Reshaping a minibinder for a bacterial Aha1-like protein

The surface this binder covers runs across the target's strands and flanking helices, mixing aromatic and aliphatic side chains, with charged loops around the edges. The target is an Activator of Hsp90 ATPase homologue 1/2-like C-terminal domain-containing protein from Bacteroidota, and the binder has 76 residues. Every structure and outcome here comes from a computer prediction, not a lab measurement.

Target sequence: MATNISKITINATVQKVWDVLTKPEFVKLWQFGSELQTTWKVNSDIKFITEWEGQTFKQWGKVLEMRQNELIKYSLFAPRPDLEDKPENYFVMNYVLTNNNGKTKLEIIQEDNRPNAIQEEEQGEENPILKSLKEIAETN

Starting binder: MIKESKYHVILMGFLFDKNPPSPIKVLIEIPKSDPKLEEKIEIAREILREADLGMSRKELVEKAKKHGLKYFYWYN

Each mutant is built on, and compared with, the best design so far, called the baseline. Changes are always in the binder.

The first change is Pro20→Leu, at a loop proline resting against the target's Arg80. This mutant's predicted binding is stronger than the baseline's. Leucine reaches the target's Ile118, while the binder's Lys18 gains a backbone hydrogen bond with Arg80. The loop probably benefits from adding a greasy contact while still holding the arginine. Leu20 is carried forward.

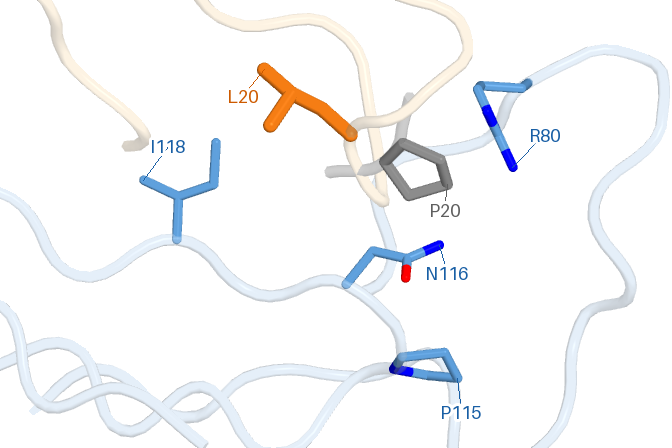
Pro20→Leu, with the old side chain in gray, the new one in orange, and target residues Arg80, Pro115, Asn116 and Ile118 in blue. The close-ups each come from a single predicted structure, whose polar contacts are dashed; a bond that most other predictions lack is treated as absent in the text.

Asp52→Val alters a first-helix residue lying against the target's Trp52. The model suggests that affinity ends up higher than before. Valine touches both Trp52 and Phe57 of the target, whose rings likely prefer a hydrocarbon neighbor to a charge. Val52 joins the baseline.

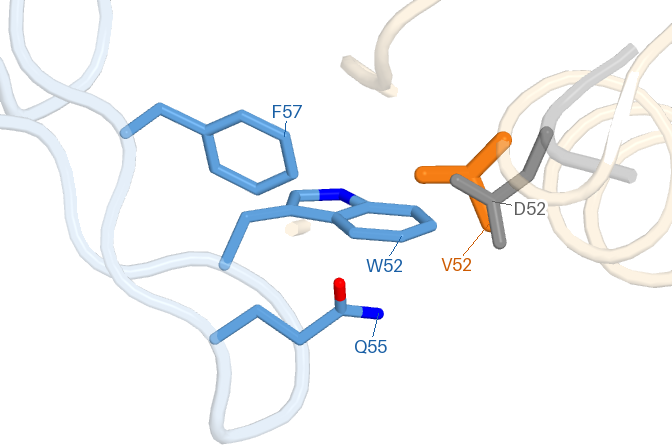
Asp52→Val beside the target's Trp52, Gln55 and Phe57.

Pro21→Arg replaces a loop residue touching the target's Arg114, Asn116 and Ala117. The change seems to hurt predicted binding. Arginine keeps Arg114, meets the target's Leu83 and hydrogen bonds to its Asn89, but leaves Asn116 and Ala117. Proline's compact, rigid ring may fit better.

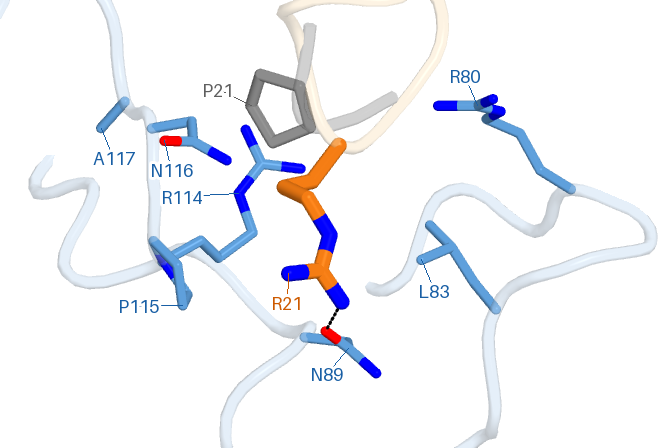
Pro21→Arg near the target's Leu83, Asn89 and Arg114.

Ser22→Tyr changes a loop serine that touches the target's Ala78 and hydrogen bonds to its Arg114. Computed affinity moves downward. Tyrosine leans on Arg114 without the hydrogen bond or the Ala78 contact, suggesting a spot suited to something small.

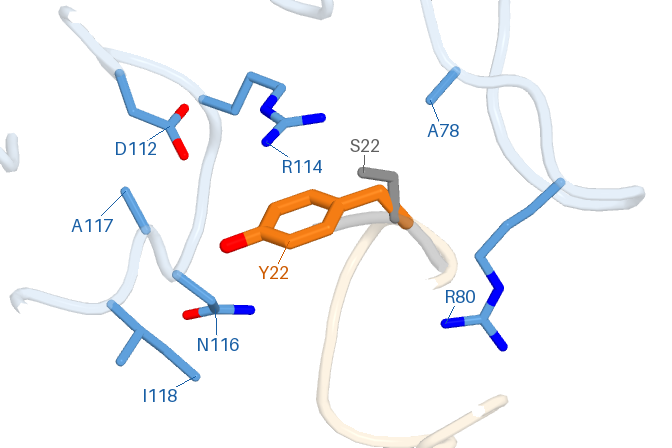
Ser22→Tyr with the target's Ala78 and Arg114.

Next comes Lys3→Leu + Phe16→Trp + Asn76→Asp. On the target, strand residue Lys3 contacts Phe32 and the Leu29 backbone, loop residue Phe16 touches Phe57 and Arg80, and terminal Asn76 meets Phe48 and hydrogen bonds with Gln59, Tyr74 and Tyr95. In brief, the prediction is far worse. Leu3 loses the Leu29 bond, Trp16 trades Phe57 for the target's Pro81, and Asp76 only grazes its surroundings. Charge near aromatic rings may be costly, but no single change can be blamed.

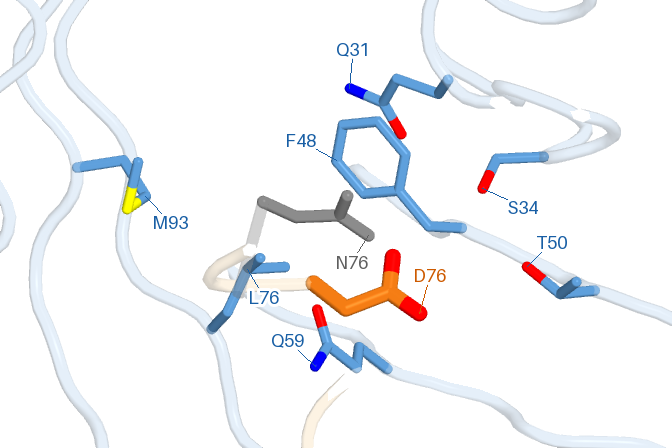
Asn76→Asp among the target's Phe48, Gln59 and Leu76.

Tyr73→Phe removes a hydroxyl from a fourth-strand residue lying against the target's Glu120 and Gln123. Modelled binding is on par with the baseline, which stays as it is. Those contacts fade while a backbone hydrogen bond to the target's Asn127 survives, so the hydroxyl appears dispensable.

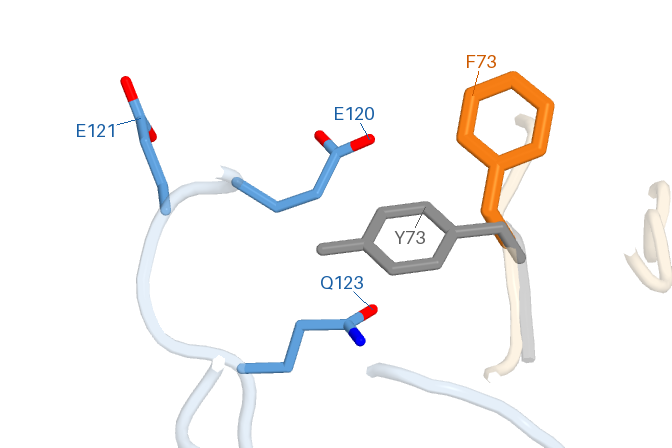
Tyr73→Phe beside the target's Glu120, Glu121 and Gln123.

In Ser5→Thr + Ile10→Val + Arg45→Lys, the loop serine has no lasting target contact, the strand isoleucine touches the target's Phe32 and Pro128, and the helix arginine brushes its Glu53. The model puts affinity higher than before. Val10 keeps the same partners, and neither Thr5 nor Lys45 steadily touches the target. Elsewhere, the binder's Arg49 gains a salt bridge to Glu53, and its Met1 and Asn76 meet the target's Gly33 and Leu76, respectively. The benefit may be indirect, and its source is unresolved. All three changes are kept.

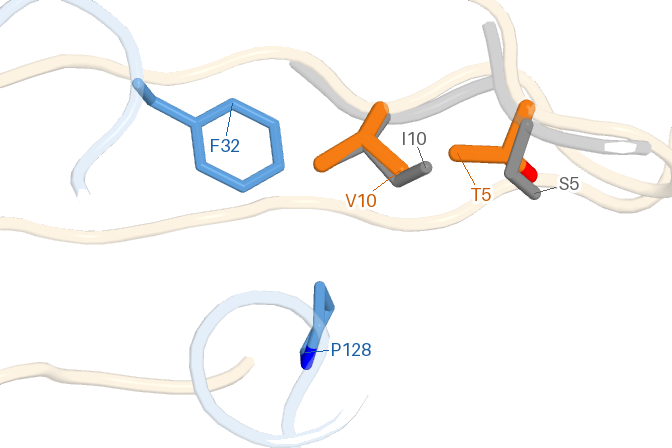
Ile10→Val and Ser5→Thr with the target's Phe32 and Pro128.

Phe72→Ala trims a fourth-strand ring spanning the target's Glu126, Asn127 and Pro128. This appears to weaken modelled binding. Alanine reaches only Pro128, so the ring's breadth probably matters.

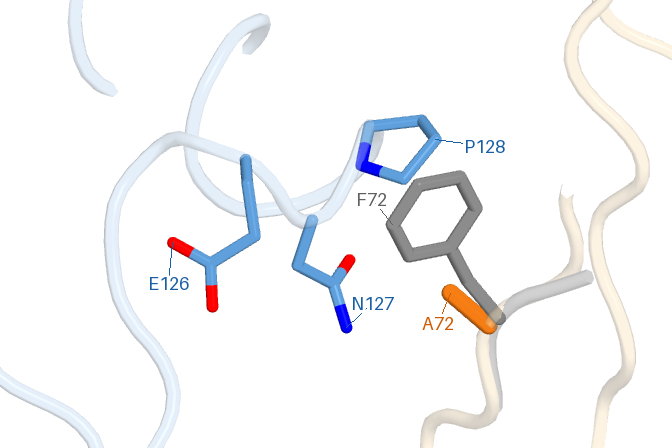
Phe72→Ala against the target's Glu126, Asn127 and Pro128.

Phe16→Gly + Leu48→His + Arg49→Lys involves the loop ring on the target's Phe57 and Arg80, a helix leucine skimming its Trp52, and the arginine paired with its Glu53. Under these changes, expected affinity falls. His48 settles against Trp52, but Gly16 and Lys49 hold nothing consistently. Losing the ring, the salt bridge or both could be responsible.

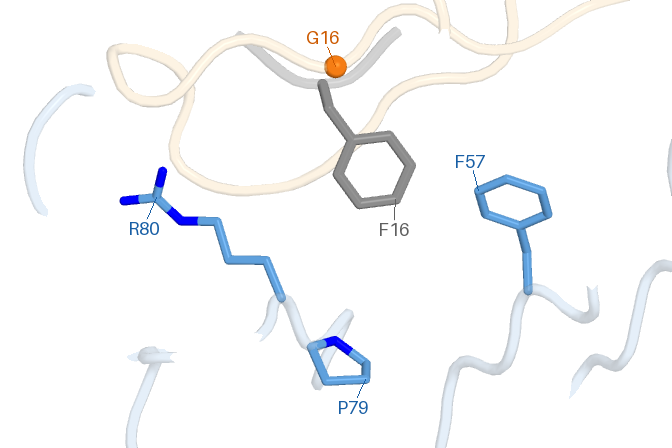
Phe16→Gly near the target's Phe57, Pro79 and Arg80.

In Gly13→Val + Phe14→Thr + Asn76→Leu, second-strand Gly13 grazes the target's Trp52, neighboring Phe14 sits on its Thr50, Trp52 and Phe57, and Asn76 touches its Leu76. Summed up, the computed result is much worse. Val13 meets Trp52 and the new leucine makes a backbone hydrogen bond with the target's Gln59, but Thr14 hardly reaches the surface, and the binder's Met12 loses its backbone bond with Trp52. The missing ring is a plausible cause, though this mutant doesn't isolate it.

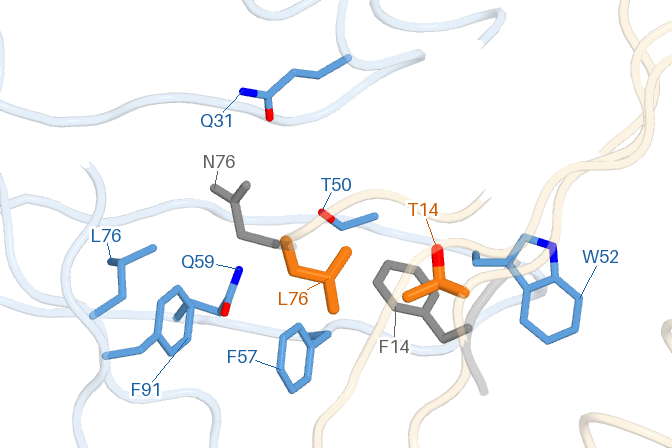
Asn76→Leu and Phe14→Thr with the target's Trp52, Phe57 and Gln59.

Ser22→Asp returns to the serine by the target's Ala78 and Arg114. This mutant is predicted to bind more weakly than the baseline. Aspartate keeps Ala78 and forms a salt bridge with Arg114, yet the binder's Arg49 loses its own bridge and its Pro23 leaves the target's Pro79. As with tyrosine, the loop seems to prefer small, neutral serine.

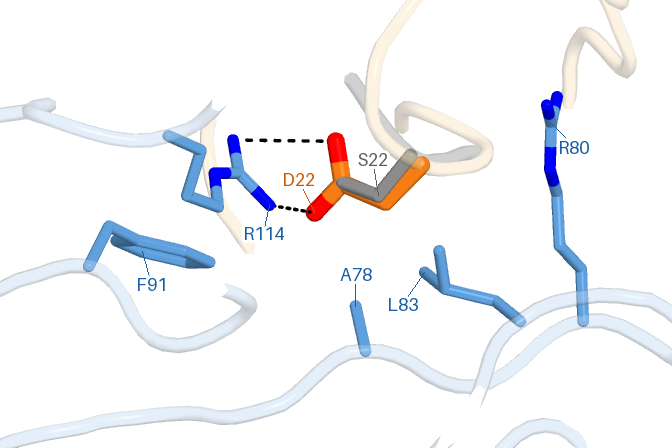
Ser22→Asp beside the target's Ala78, Arg80 and Arg114.

Leu48→Val shortens the helix residue at the fringe of the target's Trp52. The model leaves affinity about where it was, and the baseline stands. Valine makes firmer contact with Trp52 while the binder's Tyr75 loses the target's Asn4, possibly an even trade.

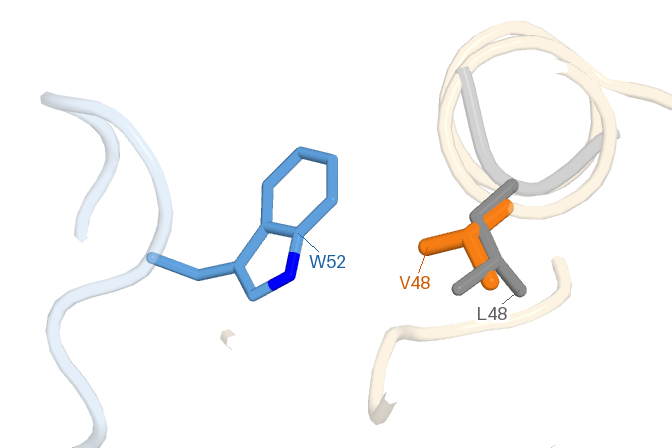
Leu48→Val next to the target's Trp52.

Leu20→Phe + Glu29→Lys + Asn76→His alters the loop leucine on the target's Ile118 and Arg80, a third-strand glutamate touching its Pro128 and paired with its Lys131, and the asparagine on its Leu76. The combination seems to hurt in the prediction. His76 nestles among target residues including Phe48, Phe91 and Met93, but Phe20 loses a backbone bond with Arg80, and Lys29 swaps the salt bridge for a bond to the target's Glu126 backbone. Repulsion from Lys131 may contribute, though the effects can't be separated.

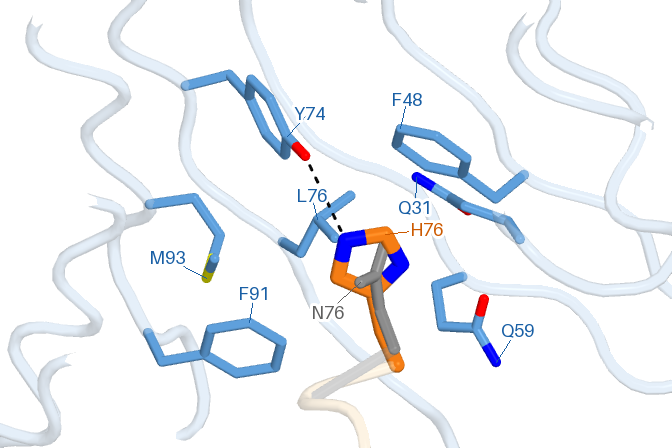
Asn76→His among the target's Phe48, Tyr74, Phe91 and Met93.

Pro21→Tyr revisits the proline, now against the target's Arg114 and Asn116. Predicted affinity drops sharply. Tyrosine touches the target's Leu83, Arg114 and Pro115, while the binder's Met1, Pro23 and Arg49 lose contacts. Arginine also reaches Leu83 and fares poorly, which suggests that this loop depends on proline's shape.

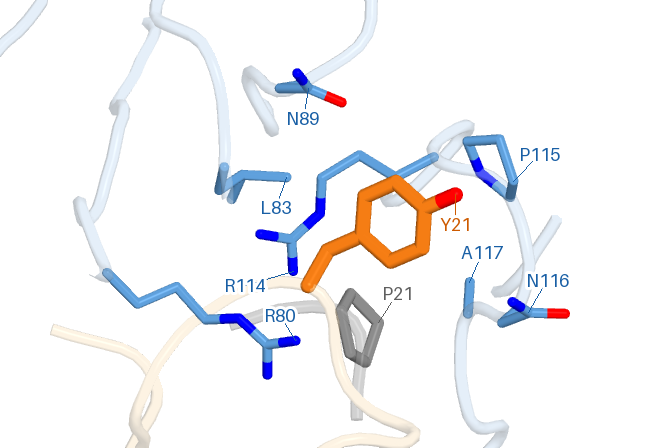
Pro21→Tyr near the target's Leu83, Arg114 and Pro115.

Phe14→Leu changes only the ring on the target's Thr50, Trp52 and Phe57. The short verdict from the model is far worse. Leucine retains just Phe57, and the binder's Met12 and Phe16 lose packing too. Being greasy is apparently not enough: the broad, flat ring likely organizes this patch.

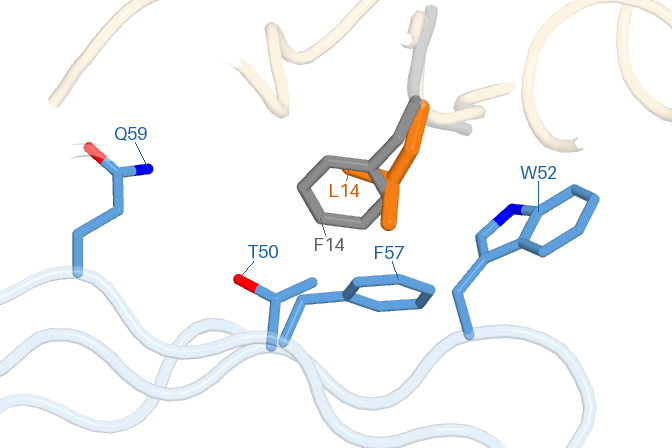
Phe14→Leu against the target's Thr50, Trp52 and Phe57.

Trp74→Phe shrinks a fourth-strand residue set among the target's Ile108, Ile129 and Leu130. Its computed binding is weaker than the baseline's. Phenylalanine keeps Ile129 and finds the target's Trp30 but gives up Ile108 and Leu130, probably filling the space less fully.

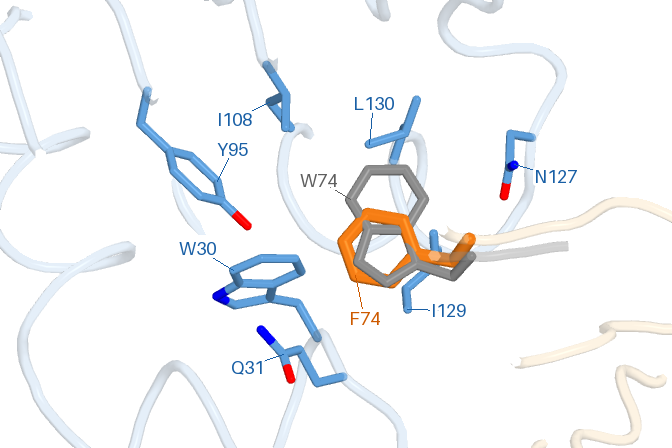
Trp74→Phe among the target's Trp30, Ile108, Ile129 and Leu130.

Tyr73→Phe + Trp74→Phe + Tyr75→Phe combines two earlier changes with one at loop residue Tyr75, which touches the target's Asn4, Met93 and Gln110 and hydrogen bonds to its Ser6. Together they seem to hurt predicted binding. Phe75 keeps its packing but trades the Ser6 bond for a backbone bond with Gln110, Phe73 holds on through backbone bonds alone, and Phe74 again misses the target's Ile108. Given the single mutants, losing tryptophan could be explanation enough.

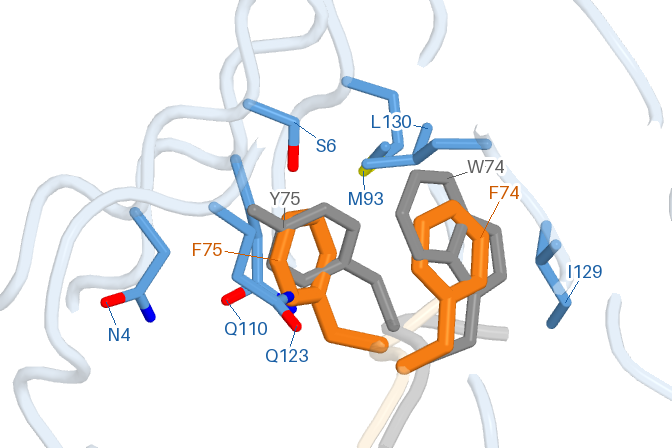
Tyr75→Phe and Trp74→Phe with the target's Ser6, Met93, Gln110 and Ile129.

The best design overall carries Ser5→Thr + Ile10→Val + Pro20→Leu + Arg45→Lys + Asp52→Val. It is predicted to bind far better than the start, with a confidently modelled interface.

Final binder: MIKETKYHVVLMGFLFDKNLPSPIKVLIEIPKSDPKLEEKIEIAKEILREAVLGMSRKELVEKAKKHGLKYFYWYN

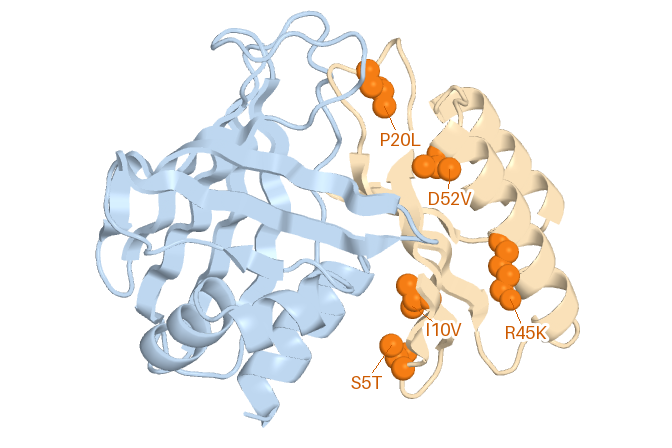
The final complex, with the target in pale blue, the binder in pale orange and the changed side chains as orange spheres.

The predictions favor a binder anchored by aromatic rings: Phe14 on the target's Trp52 and Phe57, Trp74 among its Ile108, Ile129 and Leu130, and Phe72 across its Glu126 to Pro128. They also favor nonpolar side chains at binder positions 52 and 20, with valine beside the target's Trp52 and leucine on its Ile118. The binder's loop does best with rigid Pro21 and small, neutral Ser22, while position 48 tolerates valine and position 73 phenylalanine.

The binder's Phe16, Asn76 and salt-bridging Glu29 and Arg49 look worth keeping, though that evidence comes only from combined changes. The predictions argue against shrinking the anchors, putting bulk at positions 21 and 22, or adding a local contact at the expense of others across the interface.